Biochemist: A tyrosine in a loop near the start of the target chain stands out at this site, with several binder residues gathered around it. The target is a peptidase C39-like domain-containing protein from Desulfovibrionaceae, and the design is an 88-residue minibinder.

Target sequence: MQPFYQGKIDNFCAMYAVLNALQVLFNLGPLQARRIFNRTLSAQAADPEEFSRILEHRTDYTALVDFMLDDVRRHEFPALQVRAPFDANAGSEEVWETLRSCARPPMPLVSVFRFLRIAPPSEKPYVDHWTVGHYMDMEGLHFLDCSLEAGALYCLPYAKLTDAWRPLSREYVVIPPESVRILSHARSFGLPL

Starting binder: GLLDIVDFFEKAIKKEADDADDEEVKEINSAVKKARSSAKNAEDAPIYSPADFDDDDDDDDPFNLFLKAIKKLFKLYRKFKRRRRRRR

Structural biologist: That tyrosine is the target's Y5. Every structure and binding outcome we discuss is a computational prediction, not a measurement. Each design is compared with the parent, the best binder so far.

Biochemist: Take the binder changes F9I, P46W and I47S. F9 rests on target P48 and F51, and P46 on target P30 and L31. I47 sits among the target's F4, Y16, A33, R34 and F37, with a backbone hydrogen bond to P30. Does this design hold on as well as before?

Structural biologist: No, it is predicted to hold far less well. No reliable bound arrangement emerges, so I can't describe new contacts. A small polar serine probably suits that largely hydrophobic pocket poorly, but the other changes may contribute.

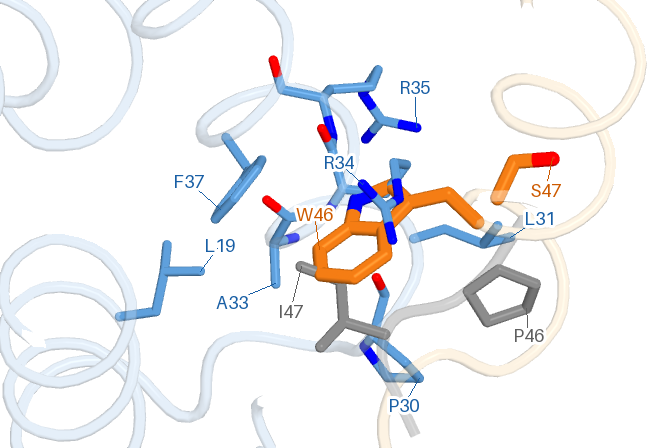
I47S and P46W laid onto the parent's pose near target P30, L31, R34 and F37, with old side chains gray, new ones orange and target residues blue. Throughout, dashed lines are the polar contacts of just the one model drawn; some don't hold up in repeat predictions, and the text doesn't count them.

Biochemist: Next come F53Q, D56V and F74W. F53 lies against target Y5, D56 grazes target K8, and F74 meets target S52 and E56. Is affinity intact?

Structural biologist: Yes, predicted affinity is intact. Q53 only brushes Y5 and V56 has no lasting contact, while W74 adds target L55 and a hydrogen bond to S52. Either these contacts matter little or the gains and losses cancel.

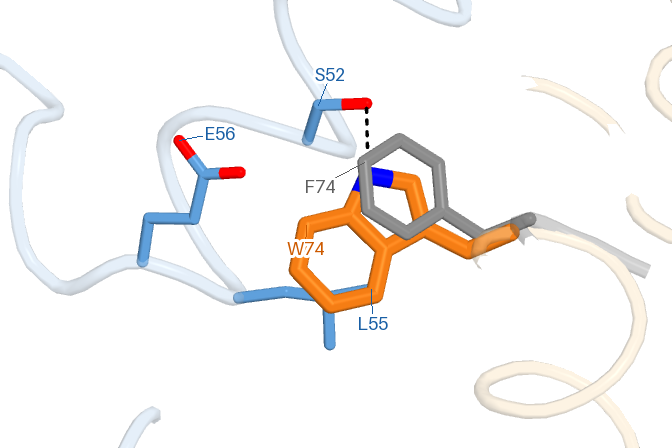
F74W beside target S52, L55 and E56.

Biochemist: Suppose we have F8Y, E43D and F53V. F8 covers target A45 and A46, E43's backbone hydrogen-bonds to target N38, and F53 touches Y5. Is this a poorer binder?

Structural biologist: No, it is modelled as about as good. Those contacts all persist, and D43 adds a hydrogen bond to N38 without evident benefit. Position 53 apparently needs no aromatic ring.

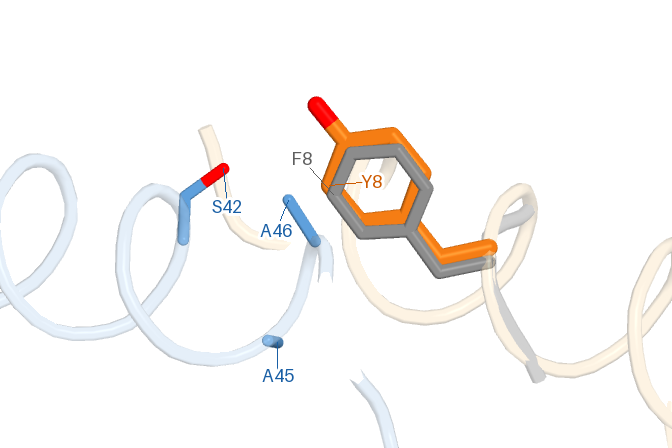
F8Y beside target S42, A45 and A46.

Biochemist: Do A45V, N64D and F74I reduce affinity? The binder's A45 makes a backbone hydrogen bond to target R34, N64 touches target I9, and F74 lies on target S52 and E56.

Structural biologist: No, predicted affinity increases, and this becomes the parent. V45 and D64 keep the old contacts, while I74 keeps only S52. Binder G1 and Y77 lose hydrogen bonds to target S42 and E49, and binder R78 nears the similarly charged target R58. The contacts don't explain the gain.

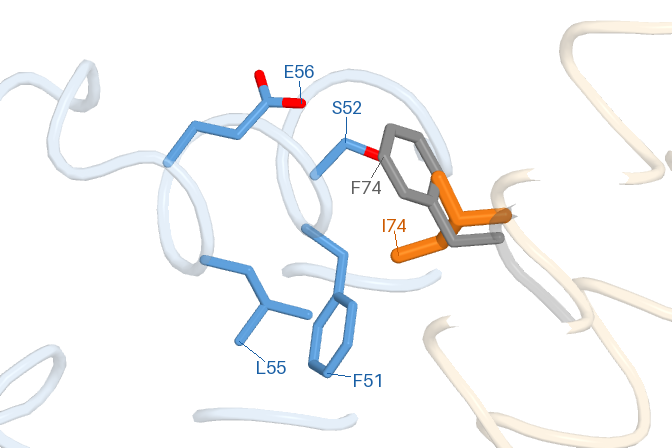
F74I beside target F51, S52, L55 and E56.

Biochemist: On that parent, consider G1T, D4K and I47W. G1 and D4 skim target S42, and I47 occupies the pocket by target F4, Y16 and F37. Does the design hold on as well?

Structural biologist: No, its predicted hold is far weaker. T1 and K4 still skim S42. W47 keeps the pocket contacts, reaches target L19 and hydrogen-bonds to Y5's backbone. Extra contacts need not mean a better fit: the large ring may strain the pocket, though D4K's charge reversal could also matter.

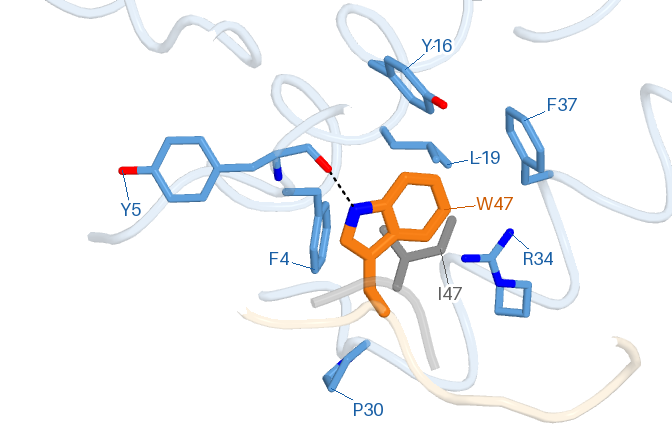
I47W among target F4, Y16, L19, R34 and F37.

Biochemist: What about E43R, I47A and A51Y? E43 has its backbone bond to target N38, I47 fills the pocket, and A51 has no stable contact. Is affinity preserved?

Structural biologist: No, computed affinity drops sharply. R43 loses that bond and grazes target R34, Y51 grazes target Q2, and A47 makes only glancing contact with target Y5, Y16 and R34. Alanine probably leaves the pocket underfilled, and an arginine near R34 may add repulsion.

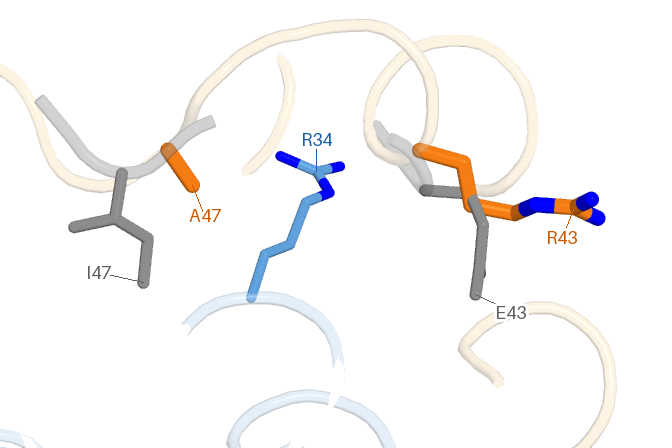
I47A and E43R near target R34, with the old binder laid onto the new pose.

Biochemist: Suppose I47Y, P50L and K81R are present. I47 is in its pocket, P50 contacts target P3, Y5 and L148, and K81 forms a salt bridge with target E49. Does binding suffer?

Structural biologist: Yes, the prediction is a poorer binder. Y47 hydrogen-bonds to target Y16 and R34 and reaches L19, but loses F37. L50 loses P3, and R81 keeps the salt bridge. I suspect the pocket prefers isoleucine's compact shape to a ring, even one making hydrogen bonds.

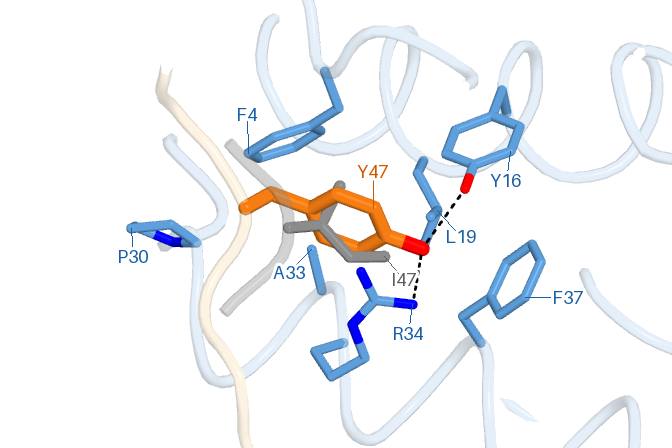
I47Y among target F4, Y16, L19, R34 and F37.

Biochemist: Do F8Y, I74M and Y77D lower affinity? F8 sits on target A45 and A46, I74 on target S52, and Y77 on target P48.

Structural biologist: No, predicted affinity seems steady. Y8 covers the same alanines, M74 extends to target L55, and D77 has no persistent contact. The ring at binder position 77 looks dispensable.

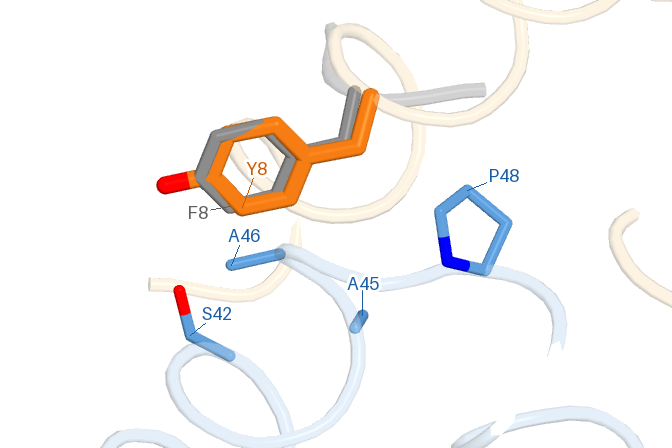
F8Y beside target A45, A46 and P48.

Biochemist: Now I5V, F8H and S49T. I5 nestles against target L41, S42, A45 and F51, F8 covers target A45 and A46, and S49 brushes target Q2, P3 and Y5. Does this design hold on as well?

Structural biologist: Yes, and better in the prediction, so it becomes the parent. V5 and H8 keep their partners. T49 and binder P50 now settle against Q2, and binder R78 gains a salt bridge to target E49. Threonine's extra methyl may help seat the loop, but no single change can take the credit.

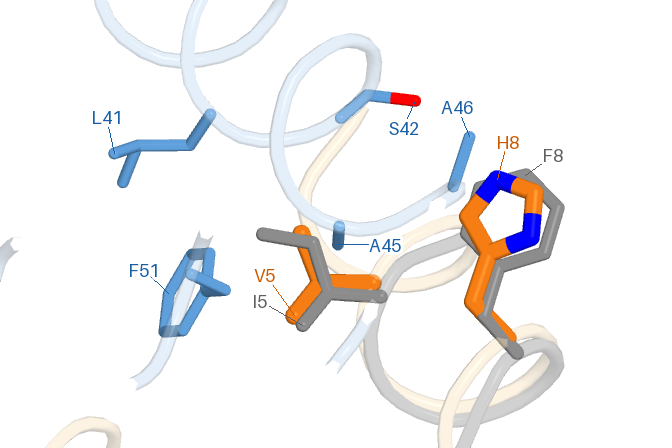
I5V and F8H against target L41, S42, A45, A46 and F51.

Biochemist: From there, do Y48G, D60H and R84K leave affinity intact? Y48 is hydrogen-bonded to target Y5, backbone to backbone, while D60 and R84 have no regular partner.

Structural biologist: Yes, modelled affinity is about the same. G48 keeps the bond, which needs no side chain, and H60 and K84 remain unengaged. Binder P46 and P50 lose target L31 and Q2, respectively, at no evident cost.

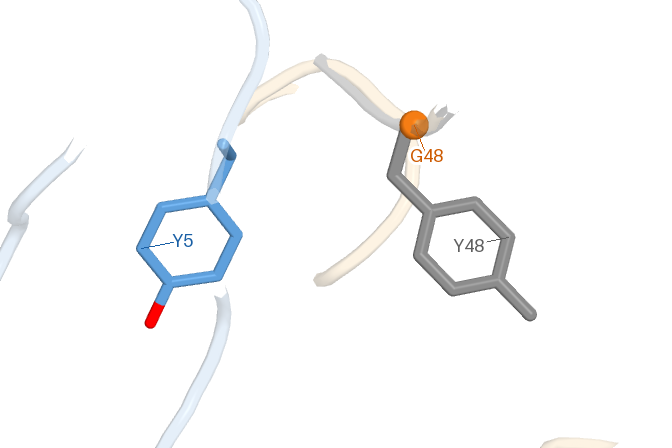
Y48G beside target Y5.

Biochemist: Suppose we take P50K, F53Y and Y77L. P50 touches target Q2, P3, Y5 and L148, F53 touches Y5, and Y77 touches target P48 and E49. Is the binder poorer?

Structural biologist: No, it is expected to be about as good. K50 retains Y5 and L148, Y53 retains Y5 and adds target G7, and L77 merely grazes P48. These surfaces seem to accept varied side chains.

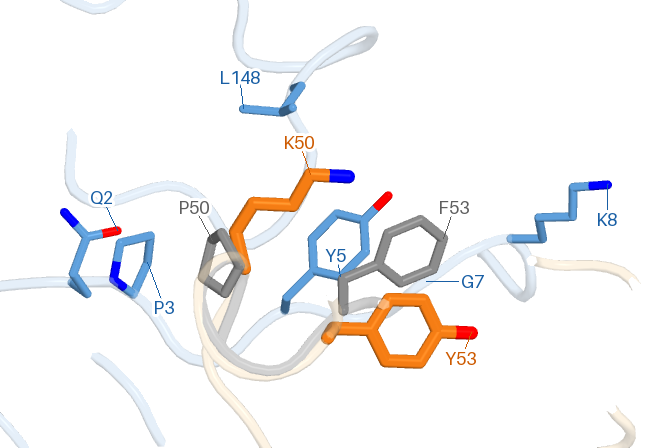
P50K and F53Y near target Q2, P3, Y5, G7 and L148.

Biochemist: Does P50K reduce affinity when combined with D60H and P62K? P50 spans target Q2, P3, Y5 and L148, whereas D60 and P62 have no consistent contact.

Structural biologist: No, computed affinity seems steady. K50 keeps only Y5, and H60 and K62 find no partner. The proline's broader packing appears to contribute little.

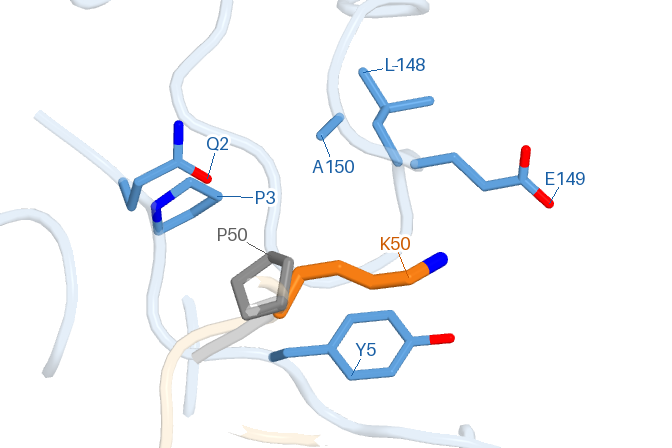
P50K near target Q2, P3, Y5 and L148.

Biochemist: Consider L2E, D44G and I47V. L2 leans on target N38, D44 grazes target L31, and I47 fills the pocket and bonds to target P30's backbone. Is the hold as good as before?

Structural biologist: No, it is predicted to hold less well. E2 and G44 only skim N38. V47 keeps just target F4 and R34, and the backbone hydrogen bonds from binder positions 43, 45 and 47 disappear. A slightly underfilled pocket could loosen the loop, but so could a flexible glycine, and L2E may contribute.

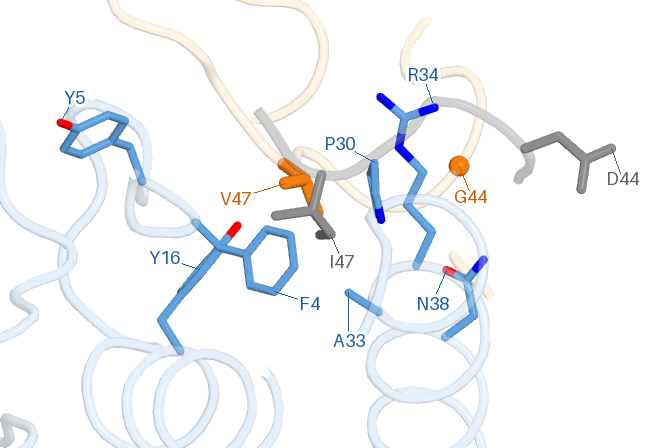
I47V and D44G near target F4, Y16, P30, R34 and N38.

Biochemist: Is affinity intact with Y48G, D61Q and F80L? Y48 has its backbone bond to target Y5, and neither D61 nor F80 reliably touches the target.

Structural biologist: Yes, predicted affinity is intact. G48 keeps the bond, Q61 and L80 stay uninvolved, and binder P46 and P50 again lose target L31 and Q2. The tyrosine side chain at position 48 seems unnecessary.

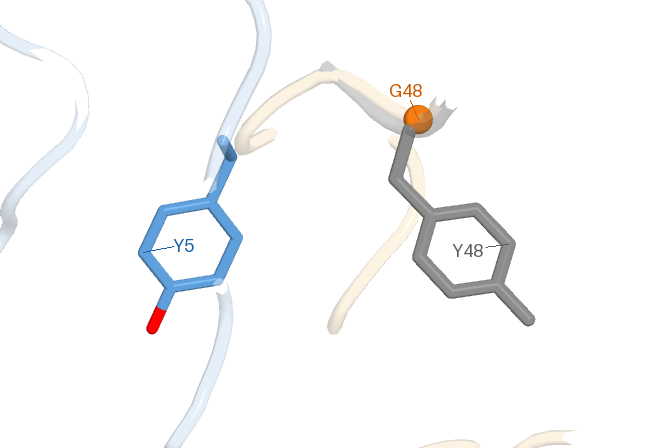
Y48G next to target Y5.

Biochemist: Suppose G1S, P50R and F53Y are present. G1 brushes target N38 and S42, P50 lies across target Q2, P3, Y5 and L148, and F53 meets Y5. Would binding be poorer?

Structural biologist: No, it is modelled as much the same. S1 behaves like the glycine, R50 only glances off Q2, Y5 and L148, and Y53 just reaches target K8. Close packing around Y5 seems optional.

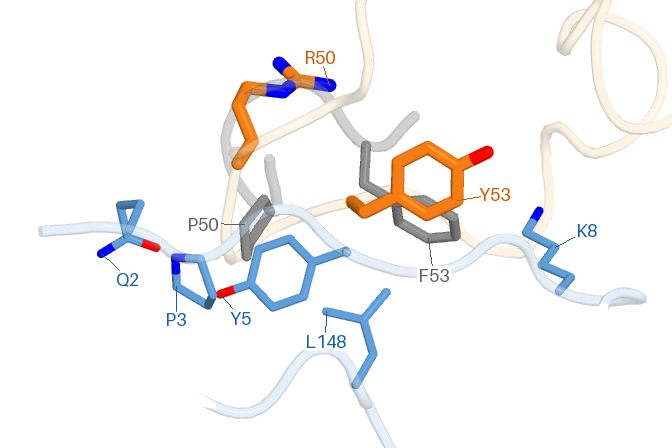
P50R and F53Y near target Q2, P3, Y5, K8 and L148.

Biochemist: Do P50A, A51Q and D57S reduce affinity? P50 has those same partners, while A51 and D57 lightly touch target Q2 and K8, respectively.

Structural biologist: No, expected affinity stays level. A50 keeps only target L148, Q51 rests on Q2, and S57 has no stable contact. Position 50 evidently tolerates small side chains as well as long, charged ones.

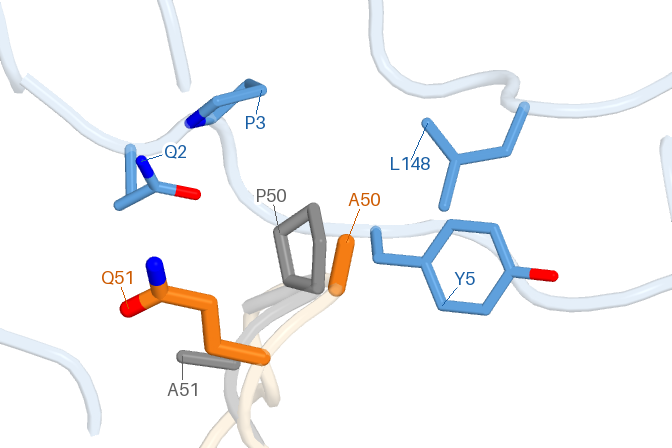
P50A and A51Q near target Q2, P3, Y5 and L148.

Biochemist: Now combine Y48G, P50R and F53Y. All the old residues contact target Y5, Y48 through its backbone, and P50 also meets Q2, P3 and L148. Does the design hold on as well?

Structural biologist: Yes, just as well in the prediction. G48 loses the backbone bond, R50 lies on Y5, and Y53 shifts to L148. Binder F63, L67 and K68 pick up target R34, D10 and I9, respectively. Those gains may compensate, or even that backbone bond may be expendable.

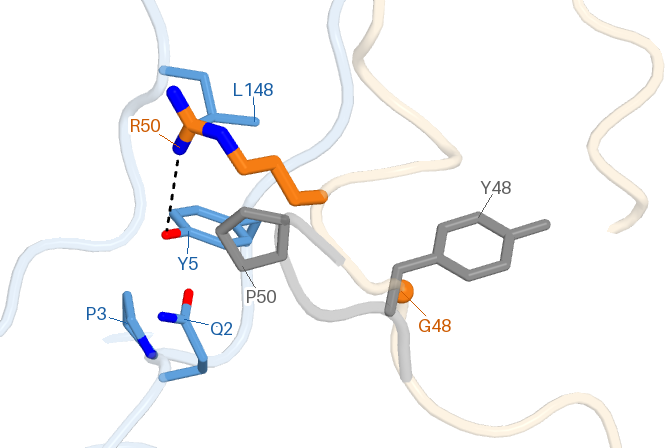
P50R and Y48G near target Q2, P3, Y5 and L148.

Biochemist: Do L2I, F9Y and F53K leave affinity intact? L2 touches target N38, F9 rests on target P48 and F51, and F53 on target Y5.

Structural biologist: No, predicted affinity drops. I2 adds target L41, Y9 keeps its partners and hydrogen-bonds to P48's backbone, and K53 loses contact. Binder V5, P50 and K71 lose target S42, Q2 and L55, respectively. Position 53 tolerates lost packing in other designs, so I suspect the changes shift the first helix, though lysine's charge could matter.

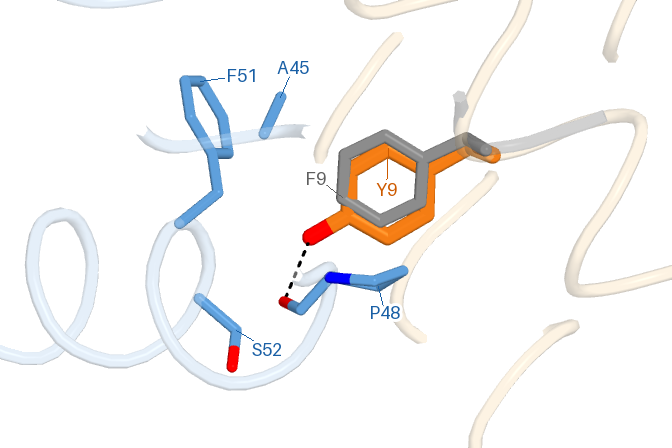
F9Y beside target A45, P48, F51 and S52.

Biochemist: Which design is best overall?

Structural biologist: The parent carrying A45V, N64D and F74I together with I5V, F8H and S49T. It is predicted to bind far better than the starting design, with a confidently modelled interface.

Its sequence: GLLDVVDHFEKAIKKEADDADDEEVKEINSAVKKARSSAKNAEDVPIYTPADFDDDDDDDDPFDLFLKAIKKLIKLYRKFKRRRRRRR

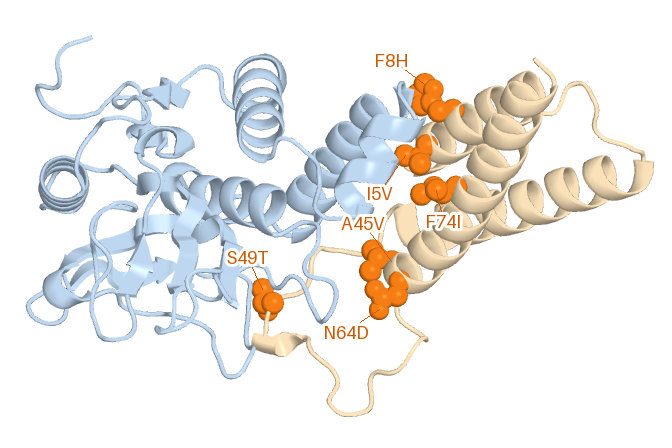
The final complex, with the target pale blue, the binder pale orange and side chains that differ from the start as orange spheres.

Biochemist: So what does this target want from a binder?

Structural biologist: The predictions most clearly favor isoleucine at binder position 47, among target F4, Y16, A33, R34 and F37, in a loop whose backbone bonds to target P30, R34 and N38. Smaller, polar and aromatic replacements all accompany weaker predicted binding, although none appears alone.

On the first helix, they favor a branched hydrophobic residue at position 5 against target L41 and F51, with a ring at 8 over target A45 and A46. L2 and F9 look worth keeping, since every design changing either does worse. On the third helix, the best design sets hydrophobic F63, L67 and I70 against target F12, F37, L41 and F51, and positive R78 and K81 against target E49 and E56. Of these binder residues only K81 is varied, so their importance is inferred.

Binder positions 48, 50, 74 and 77 are permissive, as is 53 with the possible exception of lysine. The predictions argue against resizing residue 47, loosening its loop, or adding bulk and hydrogen bonds merely to make more contacts.